Scientist: The target is a DUF2087 domain-containing protein from Micropruina: MSEPPHWRRVAATLADPDRRLLYARLVLAGPDEPLRLDDLDAADRRRLTALTGAGLAVVDDGVVRAGDPFSALLQARPVQRATGAERFLTGGRLGVLPRTQRDRQEVLGWLVERAVHDTELLDEKELTRRLAALADDPVALRRYLVDAGELHRDPDGRNYRRGSSGSDPA

The starting design is a 72-residue minibinder: DPFSKLFNLIAEGKLPPDEAIAVAYKLFFAIVRHAKAMKSGDYEKAREVQDEVAEEHRKVAELIEEAEEESN

Predicted complex (target, then binder):
């Protein structure tokens, strides 16, 4: 039996300012001084039911803690930060670059995260070898990544490194 | 309030869910961490988090604008 998307339930729940306030109280309390069920009034217990249903709260032995439905999404996002990017892949590989700049940036960001760690310095041959696992035309992909600012080519043209967001406009 | 507007747009399917949820989550938790730092008097931490709040707030504003332009 398929289940509804958790993100819609989370968003609908957090759209209510009173539920959002209760969730913030759970987060601020932290593990050191968790809220107890007995300390909540009737209105907050109803809000807690909604939070629990969305995975935003967990009740265990009378203790209420903040749930974290976003952690699973964020853990997957370094790998799936461009989940829509997979619609442009065939067999896990880039064939044709998307036409819009937004989709291109999303796909290129997803690919570079899989190929190059943010502290690495690679020569062109090694970079191209890694990109060959991700694209039918790894030389073209390398050019796209440089043009998009996801990679920087050193001034001597021999080495490549990850581009930094917010530090150096190309 | 802008959170209610953003979260309603997400829940209605008018925003790309993966990006919009990530931005909303980051902004919400940045504001909570800022409030915690201010309450504890850790003003250096509060300042560091404030820059994060401002950045995520701009992203939220952009997402809302895009959704409003697409829904007539």

Where do they meet?

Colleague: The binder's first two helices lie on a largely helical target surface running from W7 through A11, A15 and R20 to L28, with F70 and L74 alongside. All structures and outcomes here are computed, and none has been confirmed by experiment.

Scientist: Binder S4, in helix 1, hydrogen-bonds to target R20 and the backbone of target A15. What would you expect S4D to do to binding?

Colleague: It is predicted to weaken it, so the start remains the working design. The mutant has no reliable pose. Aspartate might seem to suit arginine, but it cannot donate a hydrogen bond as serine does, which may matter beside a backbone carbonyl.

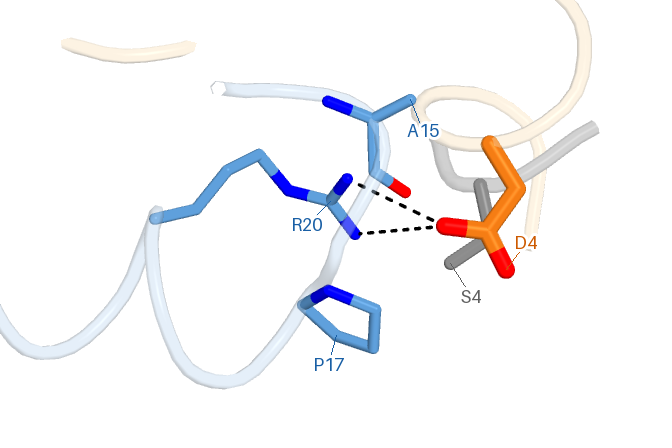
S4D near target A15, P17 and R20, with the old side chain gray, the new one orange and target residues blue. These views use one predicted model apiece and draw its polar contacts as dashes; the description keeps to bonds found in a majority of the models.

Scientist: In helix 2, F28 rests against target R20, Y23 and A24, and V32 against target V27 and L28. Could F28Y/V32R boost predicted binding?

Colleague: No, predicted binding stays about level, and neither is kept. The binder shifts: Y28 meets target Y23, V27, D68 and F70, while R32 holds only V27. Gains and losses may cancel.

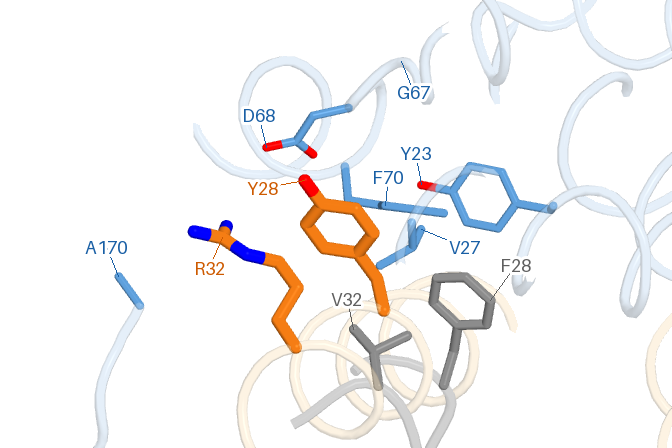
F28Y/V32R with target Y23, V27, D68 and F70.

Scientist: Binder A11 touches target A11 and A12, P17 touches target W7, and Y25 touches target F70 and L74. Up, down or flat for A11I/P17F/Y25H?

Colleague: Flat in the predictions, so we leave it. In a shifted pose, I11 adds a backbone hydrogen bond to target R8 and F17 reaches target L73. But H25 loses target L74, and binder S4 and F7 let go of target R20, perhaps offsetting the gains.

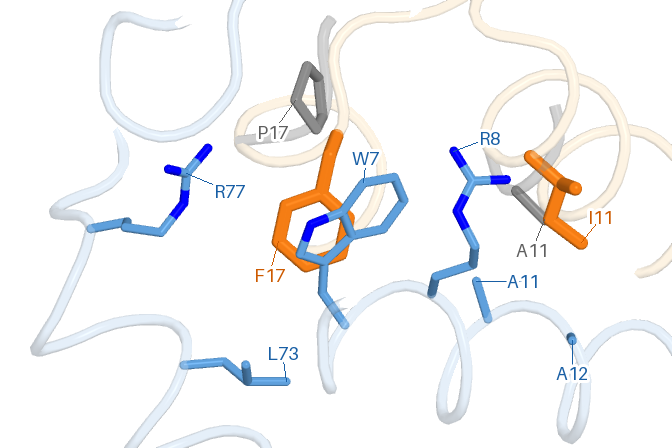
A11I/P17F with target W7, R8, A11, A12 and L73.

Scientist: F29, in helix 2, only grazes target Y23 and V27. What should F29Y do?

Colleague: Next to nothing, by prediction, and it is not adopted. The pose moves, and Y29 lies against both and hydrogen-bonds to Y23. That bond may merely repay the cost of taking the hydroxyl out of water.

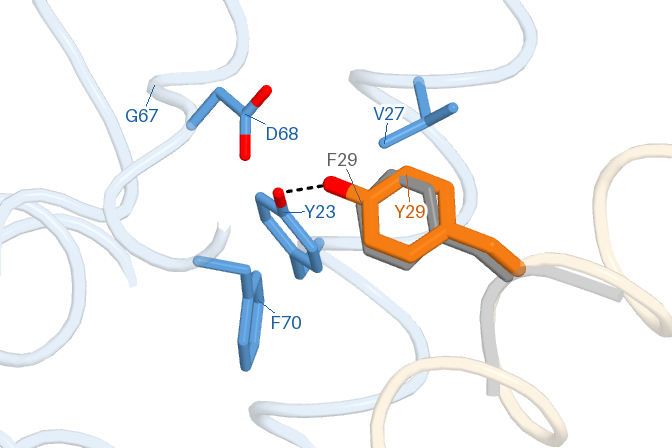
F29Y with target Y23, V27 and F70.

Scientist: Binder D1 forms a salt bridge with target R20, and F7 nestles among target A11, L14, A15 and R20. Could D1E/F7G strengthen predicted binding?

Colleague: No, it is predicted to reduce binding, and both are dropped. No dependable pose emerges. Glutamate preserves the charge, whereas glycine removes the ring and loosens helices, so I suspect F7G, though it is not isolated.

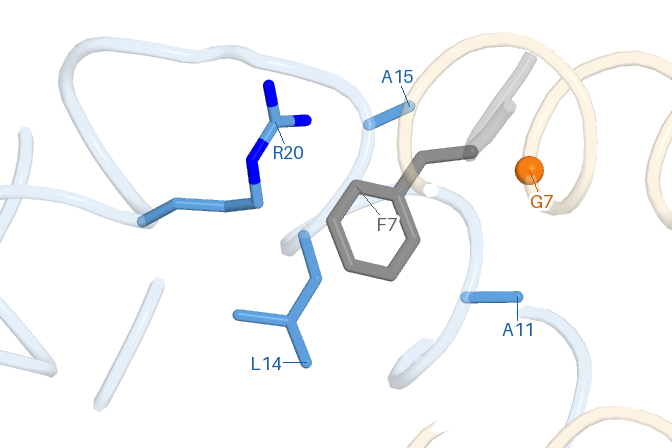
F7G with target A11, L14, A15 and R20.

Scientist: Binder I10 contacts target W7 and A11. With S4 and A11 still making their original contacts, is S4D/I10Y/A11V up, down or flat?

Colleague: Predicted down, again without a trustworthy pose, and discarded. S4D does that alone, so we learn little about the two larger side chains.

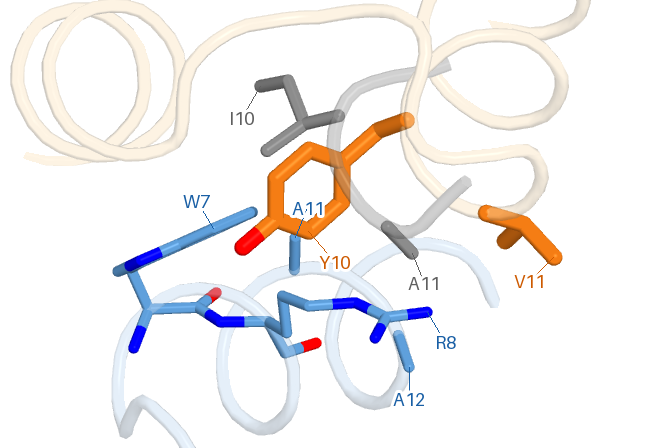
I10Y/A11V placed on the earlier pose, with target W7, R8, A11 and A12.

Scientist: Binder A24, in helix 2, has no lasting target contact. What do you expect from A24G?

Colleague: It is expected to strengthen binding, and becomes the working design. G24 makes no steady contact either, but the pose shifts and binder P16 meets target F88. Losing the methyl may let the helices settle differently, though the contacts don't establish that.

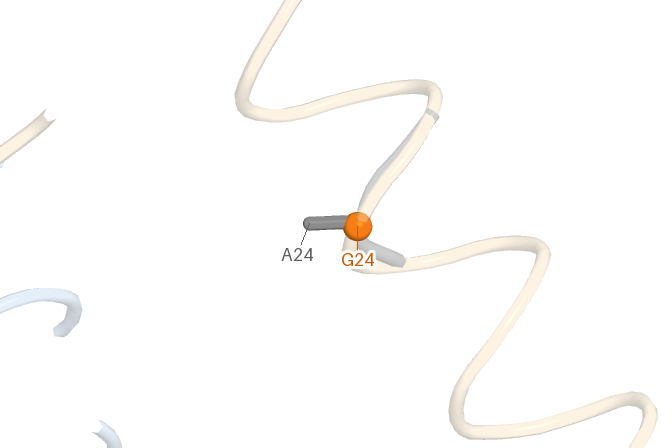
A24G, with no target residue near enough to draw.

Scientist: Farther back on that helix, I21 leans on target W7. Could I21L improve modelled binding?

Colleague: Yes, it is predicted to, and it is carried forward. L21 still meets W7, while the pose shifts and P16 loses target F88. Leucine branches farther from the backbone, which may suit both the helix and the tryptophan's flat face.

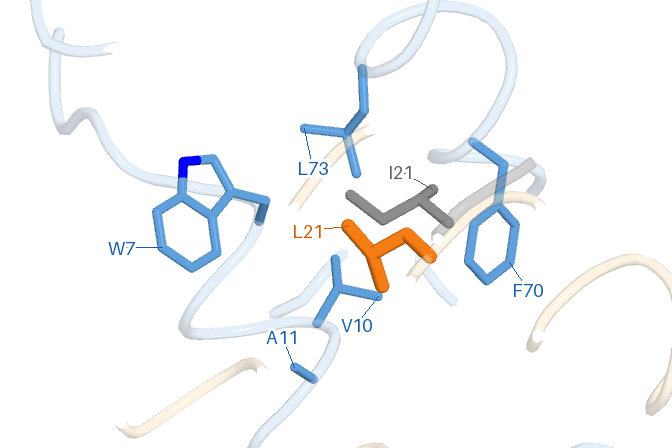
I21L with target W7, V10, A11, F70 and L73.

Scientist: S4 still bonds to target A15 and R20, and F28 still covers target R20, Y23 and A24. Which way does S4T/F28L go?

Colleague: Flat, as modelled, so the working design stands. T4 keeps both hydrogen bonds, consistent with the hydroxyl being what counts. L28 of the binder retains only target Y23. Elsewhere P16 regains target F88, and binder E70 touches target T100 but nears the like-charged target D103.

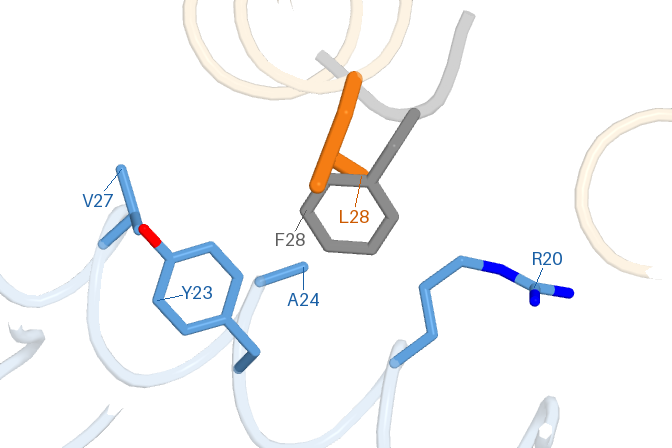
F28L with target R20, Y23, A24 and V27.

Scientist: Binder F3 lies along target R20, and F29 now sits against target Y23 and V27. What would F3L/F29M do?

Colleague: It is predicted to strengthen binding, and both are kept. L3 stays on R20 and M29 touches just V27. As the pose adjusts, binder F7 gains contact with target R20, and N8 with target A15. Slimmer side chains may let helix 1 seat better, but neither mutation can claim sole credit.

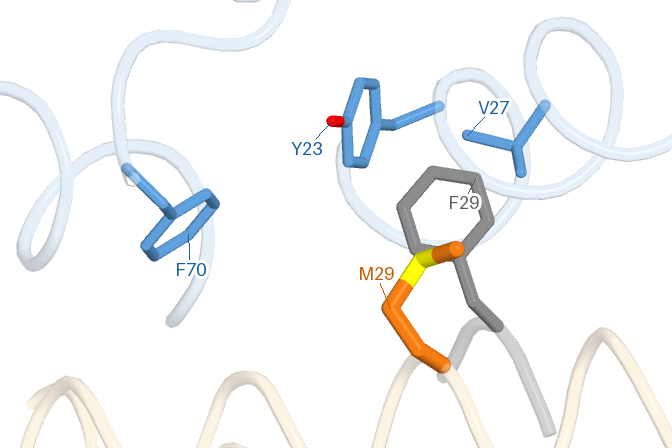
F29M with target Y23, V27 and F70.

Scientist: S4 has its hydrogen bonds, F7 has its hollow by target A15 and R20, and loop residue P16 has no steady partner. Could S4A/F7Y/P16I boost computed binding?

Colleague: No, predicted binding falls sharply, and it is set aside. A4 lacks the hydroxyl and only skims target A15 and R20, Y7 loses R20, and I16 brushes target R87. The weakened hold around R20 is a plausible cause, though the mutations cannot be separated.

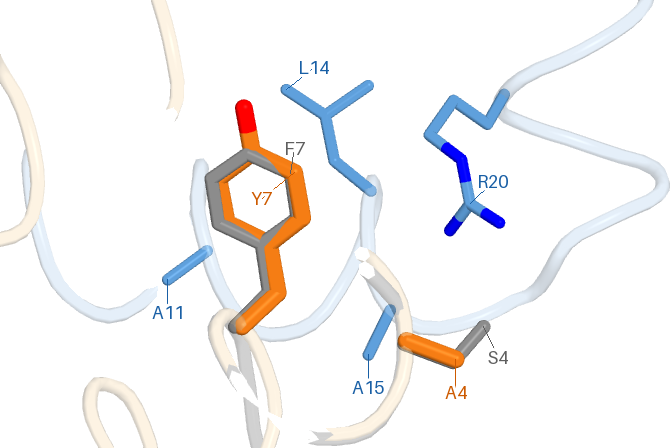
F7Y/S4A with target A11, L14, A15 and R20.

Scientist: Along helix 2, E19 has no steady contact, L21 touches target W7, and V32 touches target A24, V27 and L28. Up, down or flat for E19Q/L21W/V32W?

Colleague: Far down in the predictions, so none stays. Q19 finds no partner and W21 still meets target W7, but W32 loses its patch, the pose shifts, and binder N8 leaves target A15. The tryptophans may be too bulky to fit.

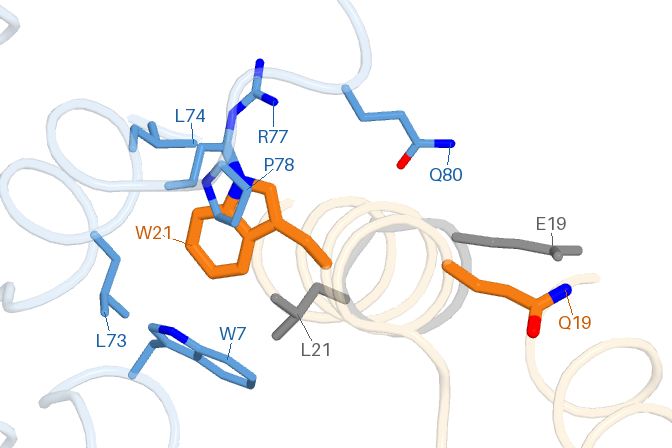
L21W/E19Q with target W7, L73, L74 and R77.

Scientist: Binder E70, in helix 3, makes no consistent target contact. What do you expect of E70A?

Colleague: Little predicted change, and E70 stays. Alanine makes no consistent contact either, suggesting that this charge contributes little here.

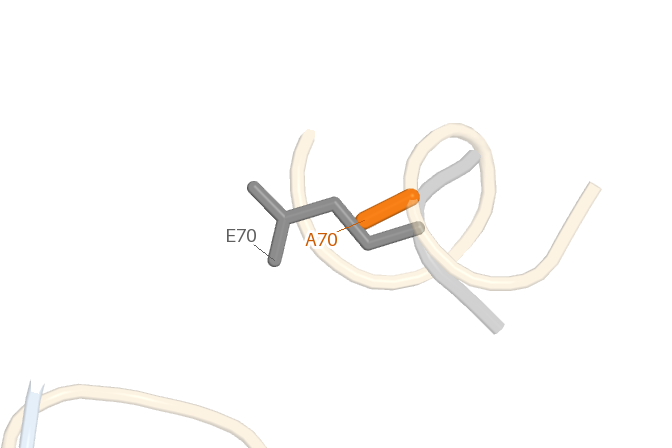
E70A, with no target residue within drawing range.

Scientist: Binder N8 touches target A15, K39 forms a salt bridge with target E33, and D51 in helix 3 has no regular partner. Could N8K/K39R/D51K help?

Colleague: Yes, it is expected to boost binding, and all three join the working design. Yet K8 only grazes target A15, R39 gives up the salt bridge and skims target L28, and K51 finds no partner. Binder K14 newly meets target R99, but the contacts don't really explain the gain.

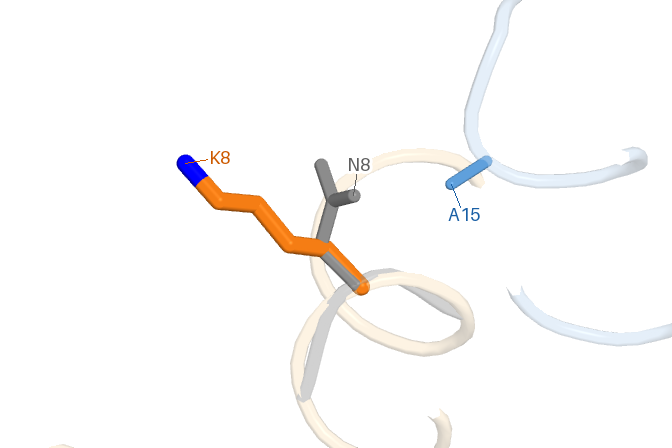
N8K with target A15.

Scientist: Binder P16 lightly touches target R87 and F88, and D18 lightly touches target L73. Which direction for P16N/D18A?

Colleague: Down, by prediction, so both are left out. N16 has no stable contact, A18 just reaches target L74, and the shifted pose separates binder K14 from target R99. The proline and aspartate may help shape the turn into helix 2.

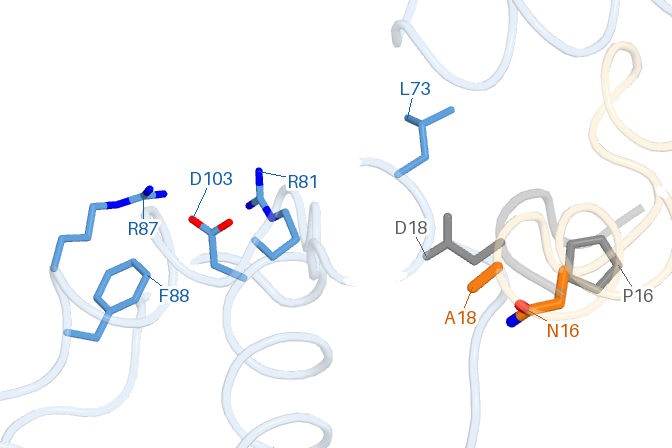
D18A/P16N with target L73, R81, R87 and F88.

Scientist: L3 rests on target R20, and F28 on target R20, Y23 and A24. What would L3F/F28Y do?

Colleague: It is predicted to weaken binding greatly, and it is not retained. F3 still touches R20, and Y28 even adds hydrogen bonds to the backbone of target R20 and A24. Burying that hydroxyl may be costly, but F28Y also appears in a level mutant with a shifted pose, and L3F undoes part of an earlier gain, so the cause is uncertain.

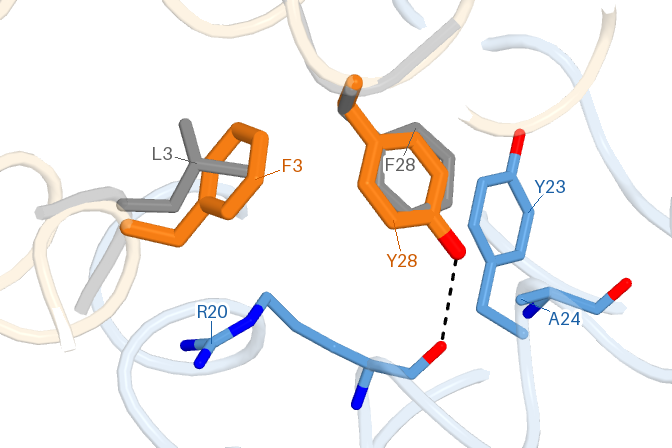
F28Y/L3F with target R20, Y23 and A24.

Scientist: Which design is best overall?

Colleague: The one carrying F3L/N8K/I21L/A24G/F29M/K39R/D51K, which has a confidently modelled interface and is predicted to bind far better than the start: DPLSKLFKLIAEGKLPPDEALAVGYKLFMAIVRHAKAMRSGDYEKAREVQKEVAEEHRKVAELIEEAEEESN

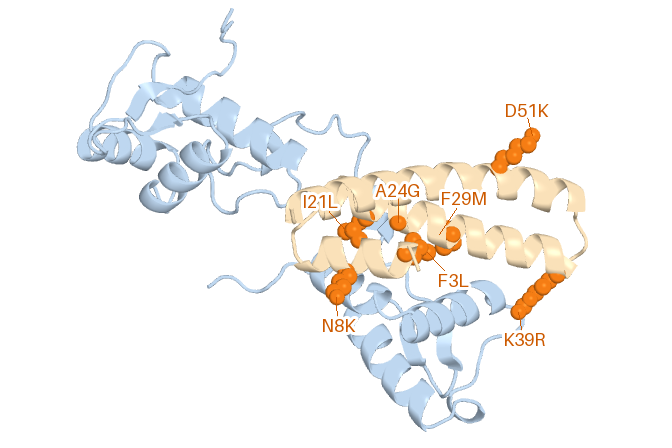
The final complex, with the target pale blue, the binder pale orange and the changed side chains as orange spheres.

Scientist: So what does this target want from a binder?

Colleague: The predictions favor surrounding target R20 with an acid at binder position 1, leucine at 3, a small hydroxyl side chain at 4 and phenylalanine at 7. Target W7 takes nonpolar partners: binder I10, P17 and L21, with leucine preferred to isoleucine at 21. Along helix 2, Y25 covers target F70 and L74, while F28, M29 and V32 cover the nonpolar stretch from target Y23 to L28. Glycine is favored at binder position 24 despite making no steady contact.

They argue against aspartate at 4 and, less certainly because the mutations come in groups, against removing its hydroxyl, replacing F7 or P16, or putting tryptophan at 21 and 32. An extra hydrogen bond alone is no reason to expect tighter binding.